An aspartate sits near the start of a helix in this target, a RelE/ParE family toxin from a type II toxin-antitoxin system of Aeromonas. It is preceded by a strand and followed by a helical face of isoleucine, leucine and alanine, with a second helix alongside. A 69-residue minibinder was varied against this site. All the structures described here were computed, and every effect on binding comes from calculation, not experiment.

Target sequence: MNQYYNVQLTDTAINSLAICQNYKAKQLGGDFVAAKAAIAALATSAQNDLASRPLSFPLCMTAVEYGMDNVRERISKDGYRTLFTLDEGTNTVYITLVLHQKQNIVQALYTHCIIR

Starting binder: MSEYRIVEAKEKYGSKVFVVEDPDGEEYLYLYDNGEGDLPFKLRGDSYSFVTELPEDAVELIREYEANQ

Modelled complex:
């Protein structure tokens, strides 16, 4: 697989991965070992996809409704959203937030100060 | 033997956060959660990327640091 983009995580994305791990562990009956493995697979898959084909993923329409037309989203098979922006000038993808679709995306955007 | 070193230890993201440096000067960030839910990252440019695991010597260094606190 050709990787044309550098993929980096913001502070909010790093924090949101920890939250996703806790959410996943709750779904798995408190099994943090299994939750870590699942979150590792999610993050690795997202980084690989975004390093090669970030423009194949659509705009996050919730973010567009709040005036942010540069935020895209990747949704995993098991329901995790990875929100990201792309800087074509530096070939860099910034993952800004990771959350499960059952989590409130608008609340998460406000909590992480992505929208005001 | 290992020449990994802890560059920084702080509280952030609701976790203990360790920044470690390997012998080649590569920097890693580790969100420590008592060994079960730990999340590792590697510095790439001016920010971090997720990695699947830290090198074992870095993990041992962090565990020894925590055991002596």
């Amino acid at each position: 697989m050709n990787q044309y983009y550098n993929v980096q995580l913001t502070d909010t994305a790093i924090n949101s991965l920890a939250i996703c791990q806790n959410y996943k562990a709750k779904q798995l009956g408190g099994d943090f070992v299994a939750a870590k493995a699942a979150i590792a697979a999610l993050a690795t898959s997202a980084q690989n996809d975004l390093a090669s084909r970030p423009l194949s993923f659509p705009l996050c329409m919730t973010a567009v409704e709040y005036g942010m037309d540069n935020v895209r989203e990747r949704i995993s098979k098991d329901g995790y959203r990875t929100l990201f922006t792309l800087d074509e000038g530096t070939n860099t993808v910034y993952i800004t937030l990771v959350l499960h679709q059952k989590q409130n995306i608008v609340q998460a955007l406000y909590t992480h100060c992505i929208i005001r | 033997m290992s020449e990994y070193r802890i560059v920084e230890a702080k509280e952030k993201y609701g976790s203990k956060v360790f920044v470690v440096e390997d012998p080649d000067g590569e920097e890693y960030l580790y969100l420590y959660d008592n060994g079960e839910g730990d999340l590792p990252f590697k510095l790439r440019g001016d920010s971090y990327s997720f990695v699947t695991e830290l090198p074992e010597d870095a993990v041992e260094l962090i565990r020894e640091y925590e055991a002596n606190q």

Each round changed the reference, meaning the best design so far, and was judged against it. Because changes came in groups, the reasons offered are inferences.

The first round combined Y13N and G37N. The binder's Y13 had hydrogen-bonded to target D11 and lain against I14 and N15, while the backbone of G37 had bonded to target Q21. The pair was predicted to be damaging. The variant could not be placed reliably on the target, so its contacts were unknown. Loss of the broad aromatic surface was a plausible cause, although replacing the flexible glycine may also have mattered.

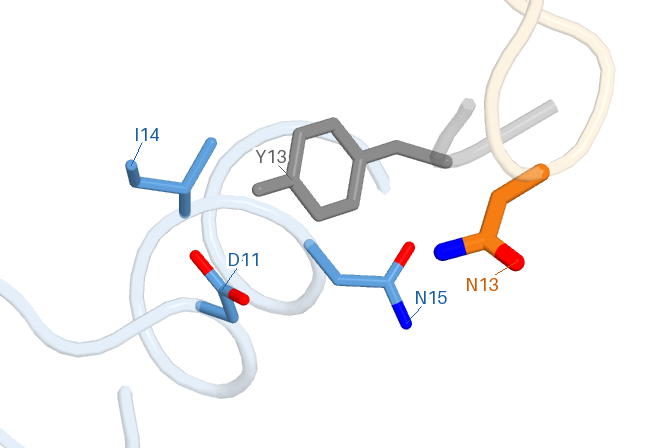
Y13N, overlaid on the earlier pose near target D11, I14 and N15, with the old side chain gray, the new one orange and target residues blue. Dashes in these pictures mark polar contacts in a single prediction; the text follows the consensus of the predictions, so the two can differ.

Round 2 made Y13F, E36S and S47T. Y13 had covered target D11, I14 and N15, E36 had grazed F32, V33 and K36, and S47 had touched Q8 and bonded to the L9 backbone. Together the changes were predicted to be advantageous, and all three entered the reference. F13 kept the packing without the hydrogen bond, and S36 remained peripheral. T47 bonded to target Q8 and reached Y94, while binder Y48 gained a hydrogen bond to D11. Threonine favors strands and brings an extra methyl group, either of which could have helped.

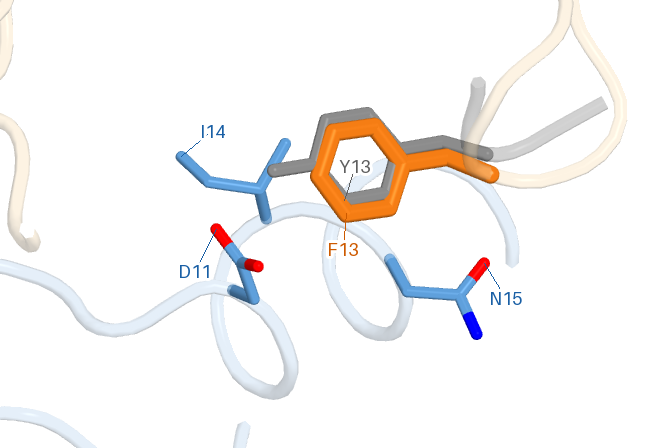
Y13F beside target D11, I14 and N15.

N34H and G37V followed in round 3. Binder N34 had made no lasting contact, and G37 had begun with a backbone bond to target Q21. The prediction was an advantageous one, and both changes were carried forward. H34 lay against target F32, and binder D33 and D38 gained a backbone bond and a salt bridge, respectively, to target K36. The new ring contact may have contributed. V37 had no persistent partner, so any benefit from it was probably indirect, perhaps a stiffer strand.

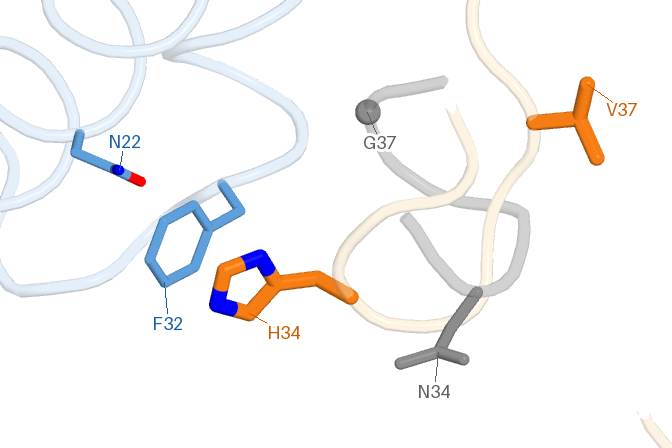
G37V and N34H near target N22 and F32, with the old binder overlaid on the new pose.

Round 4 paired D33E with R44Y. The binder's D33 had bonded through its backbone to target K36, and R44 had only brushed Q8. This combination was predicted to be damaging. Both new residues kept those same contacts, but binder L31 left target I14, and F50 left V7 and L9. The cost may have lain in this shift of hydrophobic packing, though the contacts did not show why it happened.

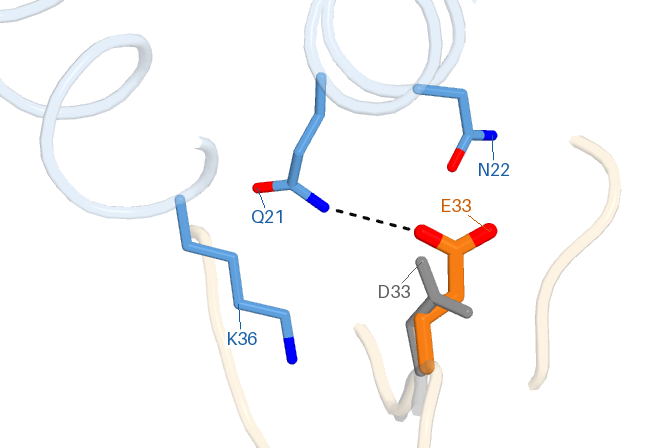
D33E near target Q21, N22 and K36.

In round 5, K12R replaced the lysine that formed a salt bridge with target D11, and R44E reversed a charge at the fringe of Q8. The predicted effect was damaging. R12 preserved the bridge and added a bond to target N15, while E44 stayed marginal. However, binder F13 slid from D11 and I14 toward I19 and H112, and L31 also lost I14. An extra polar contact apparently did not repay the uncovering of that isoleucine.

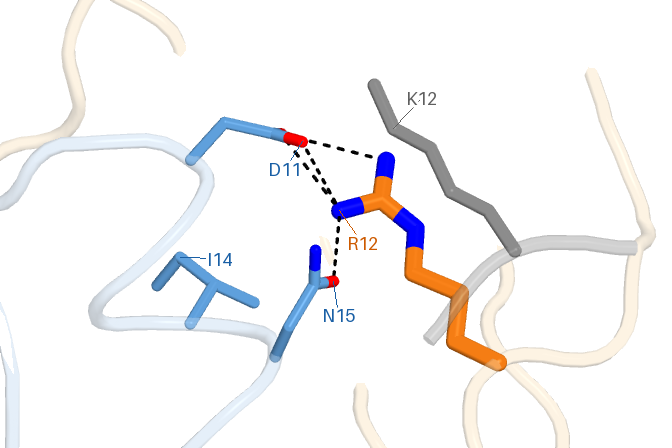
K12R with target D11, I14 and N15.

Round 6 tried H34V and T47Y. H34 had rested against target F32, and T47 had bonded to Q8 and touched Y94. The changes were predicted to be damaging. V34 made no regular contact, and binder D33 lost its backbone bond to K36. Y47 spread across target Q8, T10 and Y94 but gave up the hydrogen bond, suggesting that added bulk could not make up for the specific contacts lost.

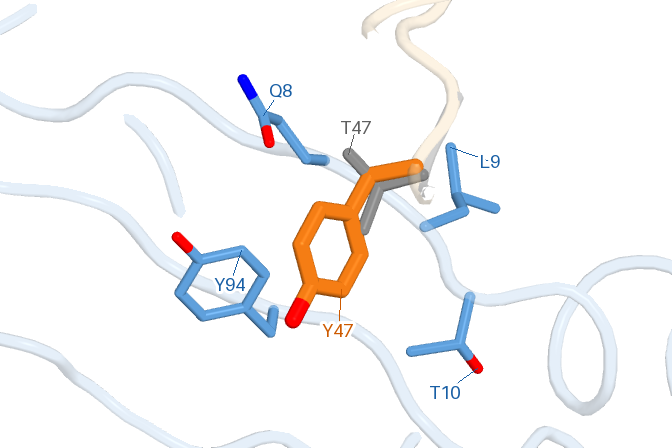
T47Y with target Q8, L9, T10 and Y94.

R44Q, Y48F and T52P made up round 7. R44 had skimmed target Q8, and T52 had no fixed partner. Y48 had paired its backbone with L9, touched T10, D11 and I14, and hydrogen-bonded to D11. The set was predicted to be severely damaging. F48 retained only the backbone pairing and I14, Q44 settled against Q8, and P52 grazed target T44. Binder F50 also lost V7 and L9. Either the missing hydroxyl or the proline's constraint on the backbone could have been responsible.

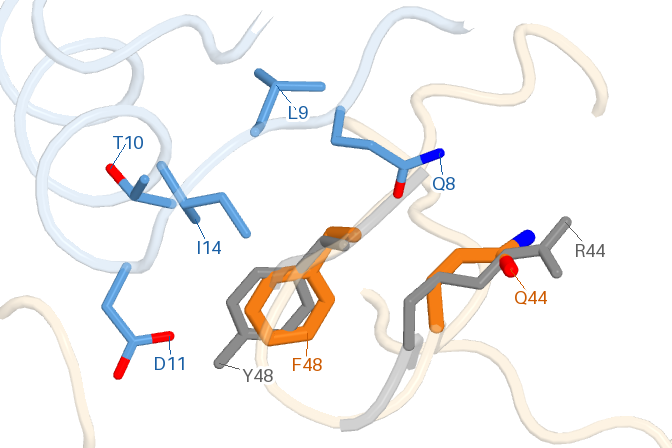
Y48F and R44Q beside target Q8, L9, T10, D11 and I14.

Round 8 brought F13V, D33E and H34D. F13 had covered target D11, I14 and N15, while D33 had engaged the target's K36 and H34 its F32. A heavily damaging effect was predicted. V13 touched only N15 and I19, E33 traded K36 for F32, and D34 had no stable contact. Valine was probably too small to replace the ring over I14, although two changes in the other patch clouded the attribution.

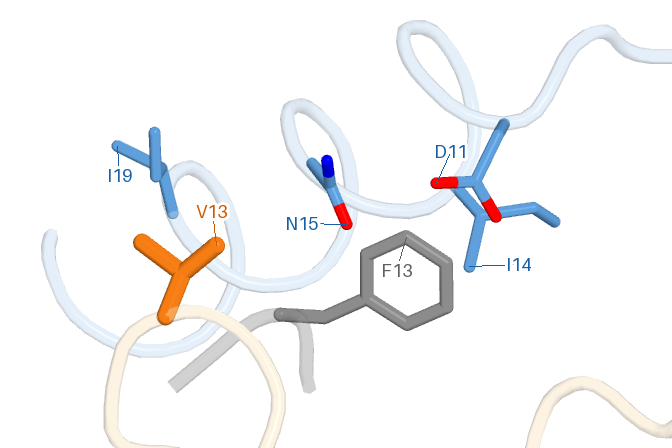
F13V among target D11, I14, N15 and I19.

Two charges were removed in round 9, by K12T and D33N. K12 had formed the salt bridge to target D11, and D33 the backbone bond to K36. The pair was predicted to be strongly damaging. T12 turned to target N15, and N33 kept K36 while adding bonds to Q21 and N22. Binder F13 again drifted off D11 and I14. Both replacements for K12 had now coincided with that drift, so lysine may have helped hold the neighboring ring in place.

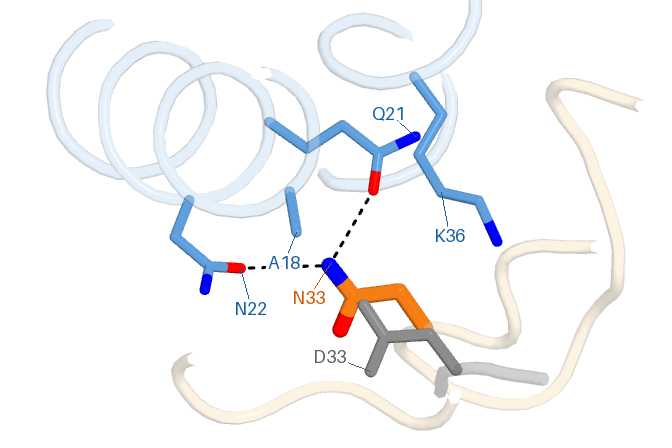
D33N near target A18, Q21, N22 and K36.

Round 10 combined L31M, T47S and F50Y. L31 had touched target I14, T47 had engaged Q8 and Y94, and F50 had nestled among V7, L9, A43, Q47 and I95. In the prediction, this was very damaging. M31 kept I14 and added A18 and a backbone bond to K36, but S47 lost Y94. Y50 left V7, L9 and I95 and bonded to target T44, as though its hydroxyl suited the nonpolar pocket poorly. The salt bridge from binder K12 to D11 also disappeared.

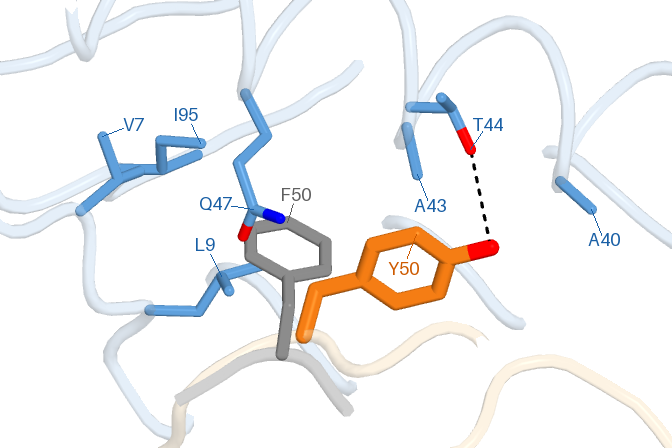
F50Y with target V7, L9, A40, A43, T44, Q47 and I95.

Round 11 made F13Y and D38S. F13 had lain across target D11, I14 and N15, and D38 had formed a salt bridge with K36. The changes were predicted to be advantageous, and this variant became the reference. Y13 regained its hydrogen bond to D11 as binder Y48 gave up its own. S38 bonded to target Q21 while still touching K36, whose salt bridge passed to binder D33. Binder L31 moved from I14 to A18, and L39 regained L17. The gain may have come from satisfying Q21 while both charged target residues kept partners.

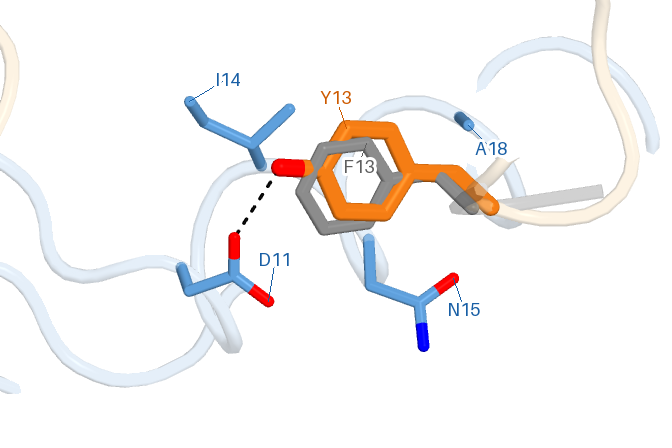
F13Y with target D11, I14, N15 and A18.

Next, round 12 joined E3N with Y48F. Binder E3 had no regular contact, and Y48 now held only its backbone pairing with target L9 and its packing against I14. The pair was predicted to be tolerated, with no clear gain, so the reference stood. N3 stayed out of contact, F48 reproduced both interactions, and the bonds around target K36 were reshuffled. Unlike in round 7, the hydroxyl had no bond to D11 to lose, which may explain why it seemed dispensable.

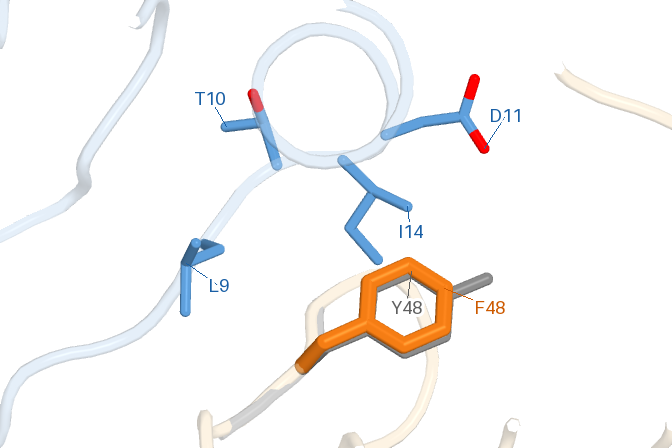
Y48F beside target L9, T10, D11 and I14.

Round 13 introduced L31A, L39I and Y48L. L31 had touched target A18, L39 had met L17 and Q21, and Y48 had engaged L9 and I14. These changes were predicted to be severely damaging, and no dependable binding arrangement emerged. Shrinking two side chains and reshaping a third probably spoiled the fit to the helical face or the binder's own packing, even though all three new residues were hydrophobic.

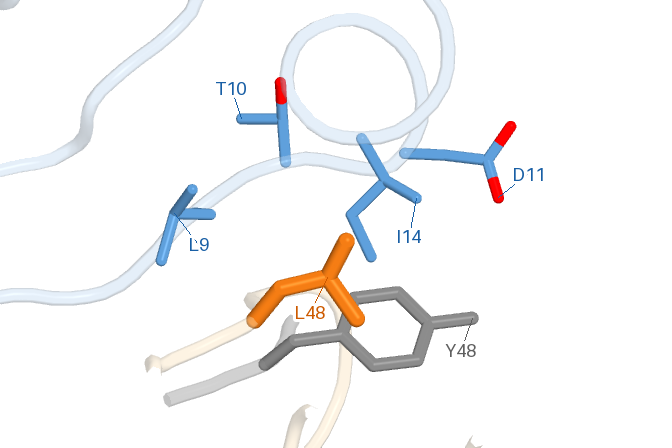
Y48L, overlaid on the earlier pose, near target L9, T10, D11 and I14.

E11D and L29Q, in round 14, altered two binder strand residues that had no sustained contact with the target. They were predicted to be damaging. The new aspartate remained out of contact and Q29 just reached target I14, but binder Y13 lost its packing against the target's D11 and I14. A polar amide beside this hydrophobic patch may have unsettled it from the edge.

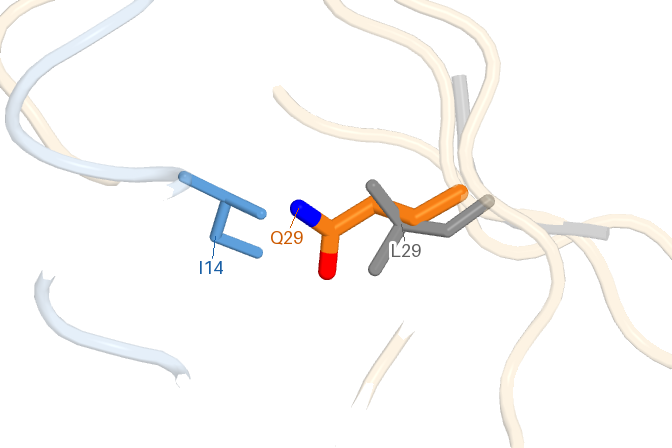
L29Q near target I14.

Round 15 enlarged two side chains with S38N and F50W. S38 had bonded to target Q21 and touched K36. F50 had rested on A40, A43 and T44, with a backbone bond to Q47. The outcome was a damaging one in the prediction. N38 kept K36 but lost Q21. W50 reached target L9 and L17, while binder L39 lost L17 and Q21 and L31 lost A18. The larger ring seemed to win its contacts at its neighbors' expense.

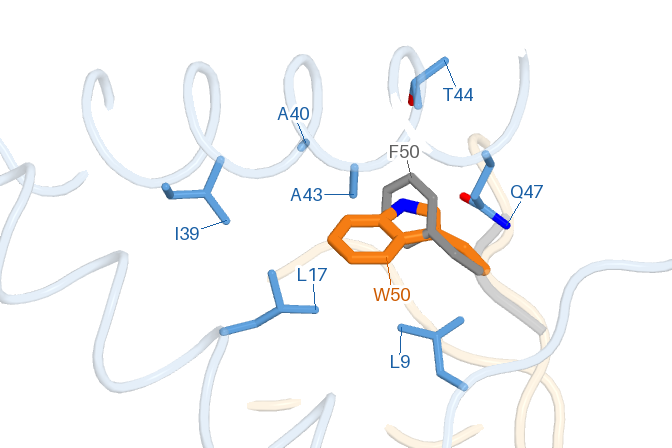
F50W among target L9, L17, I39, A40, A43, T44 and Q47.

In round 16, F41V and F50K removed two aromatic rings. F41 had contacted target L9, I14 and L17, and F50 the second helix around A43. The pair was predicted to be highly damaging, and the complex could not be modelled with confidence. Valine would probably leave a gap in the hydrophobic center, and lysine would put a charge against largely nonpolar surface.

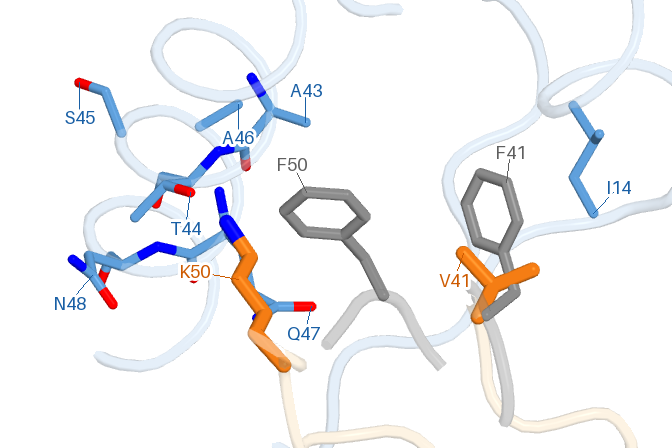
F50K and F41V, overlaid on the earlier pose, near target I14 and the stretch from A43 to N48.

Round 17 paired K10A with T47S. Binder K10 had no persistent partner on the target, whereas T47 had bonded to Q8 and touched both Q8 and Y94. A strongly damaging effect was predicted. A10 stayed out of contact, and S47 kept Q8 but lost Y94, as in round 10. Binder D33 and S36 also lost bonds to target K36. The missing methyl group was a likely contributor, though it did not readily explain those distant losses.

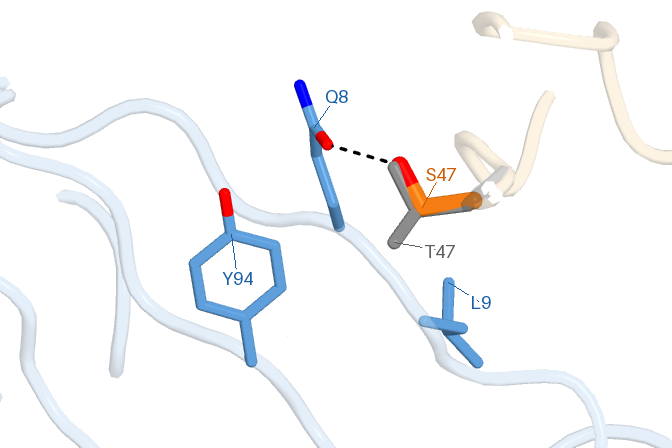
T47S with target Q8, L9 and Y94.

The best design overall was the reference from round 11, which was predicted to bind far better than the starting binder. It carried N34H, E36S, G37V, D38S and S47T, with position 13 returned to tyrosine.

Final binder: MSEYRIVEAKEKYGSKVFVVEDPDGEEYLYLYDHGSVSLPFKLRGDTYSFVTELPEDAVELIREYEANQ

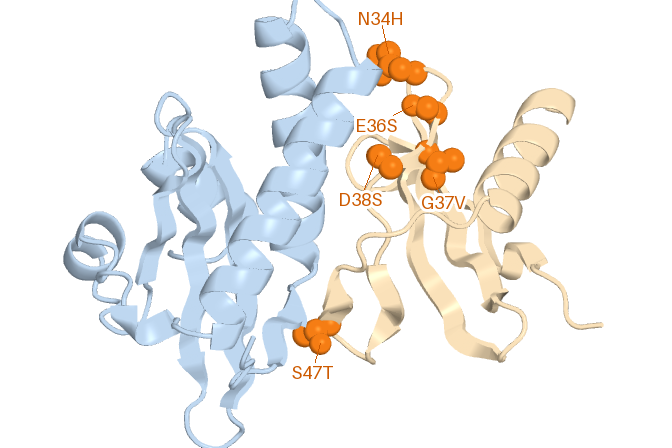
The whole final complex, with the target pale blue, the binder pale orange and side chains that differ from the start as orange spheres.

The predictions favored a binder with a closely fitted hydrophobic center. Binder F41 covered target L9, I14 and L17, flanked by leucines at 31 and 39. Position 48 paired its backbone with target L9 and was best kept aromatic, with phenylalanine tolerated once Y13 bonded to D11. Position 50 favored phenylalanine against target A40, A43 and T44, since variants carrying tyrosine, tryptophan or lysine there all fared worse.

Around that center, the predictions favored lysine at binder position 12 for target D11, an aromatic ring at 13 over I14 and N15, and threonine at 47 for Q8 and Y94. At the other edge, binder D33 and S36 served target K36, H34 met F32, and the small polar S38 bonded to Q21. They argued against shrinking the central side chains, putting polar groups into the hydrophobic patch, or accepting new hydrogen bonds at the price of pulling the ring at position 13 away from target I14.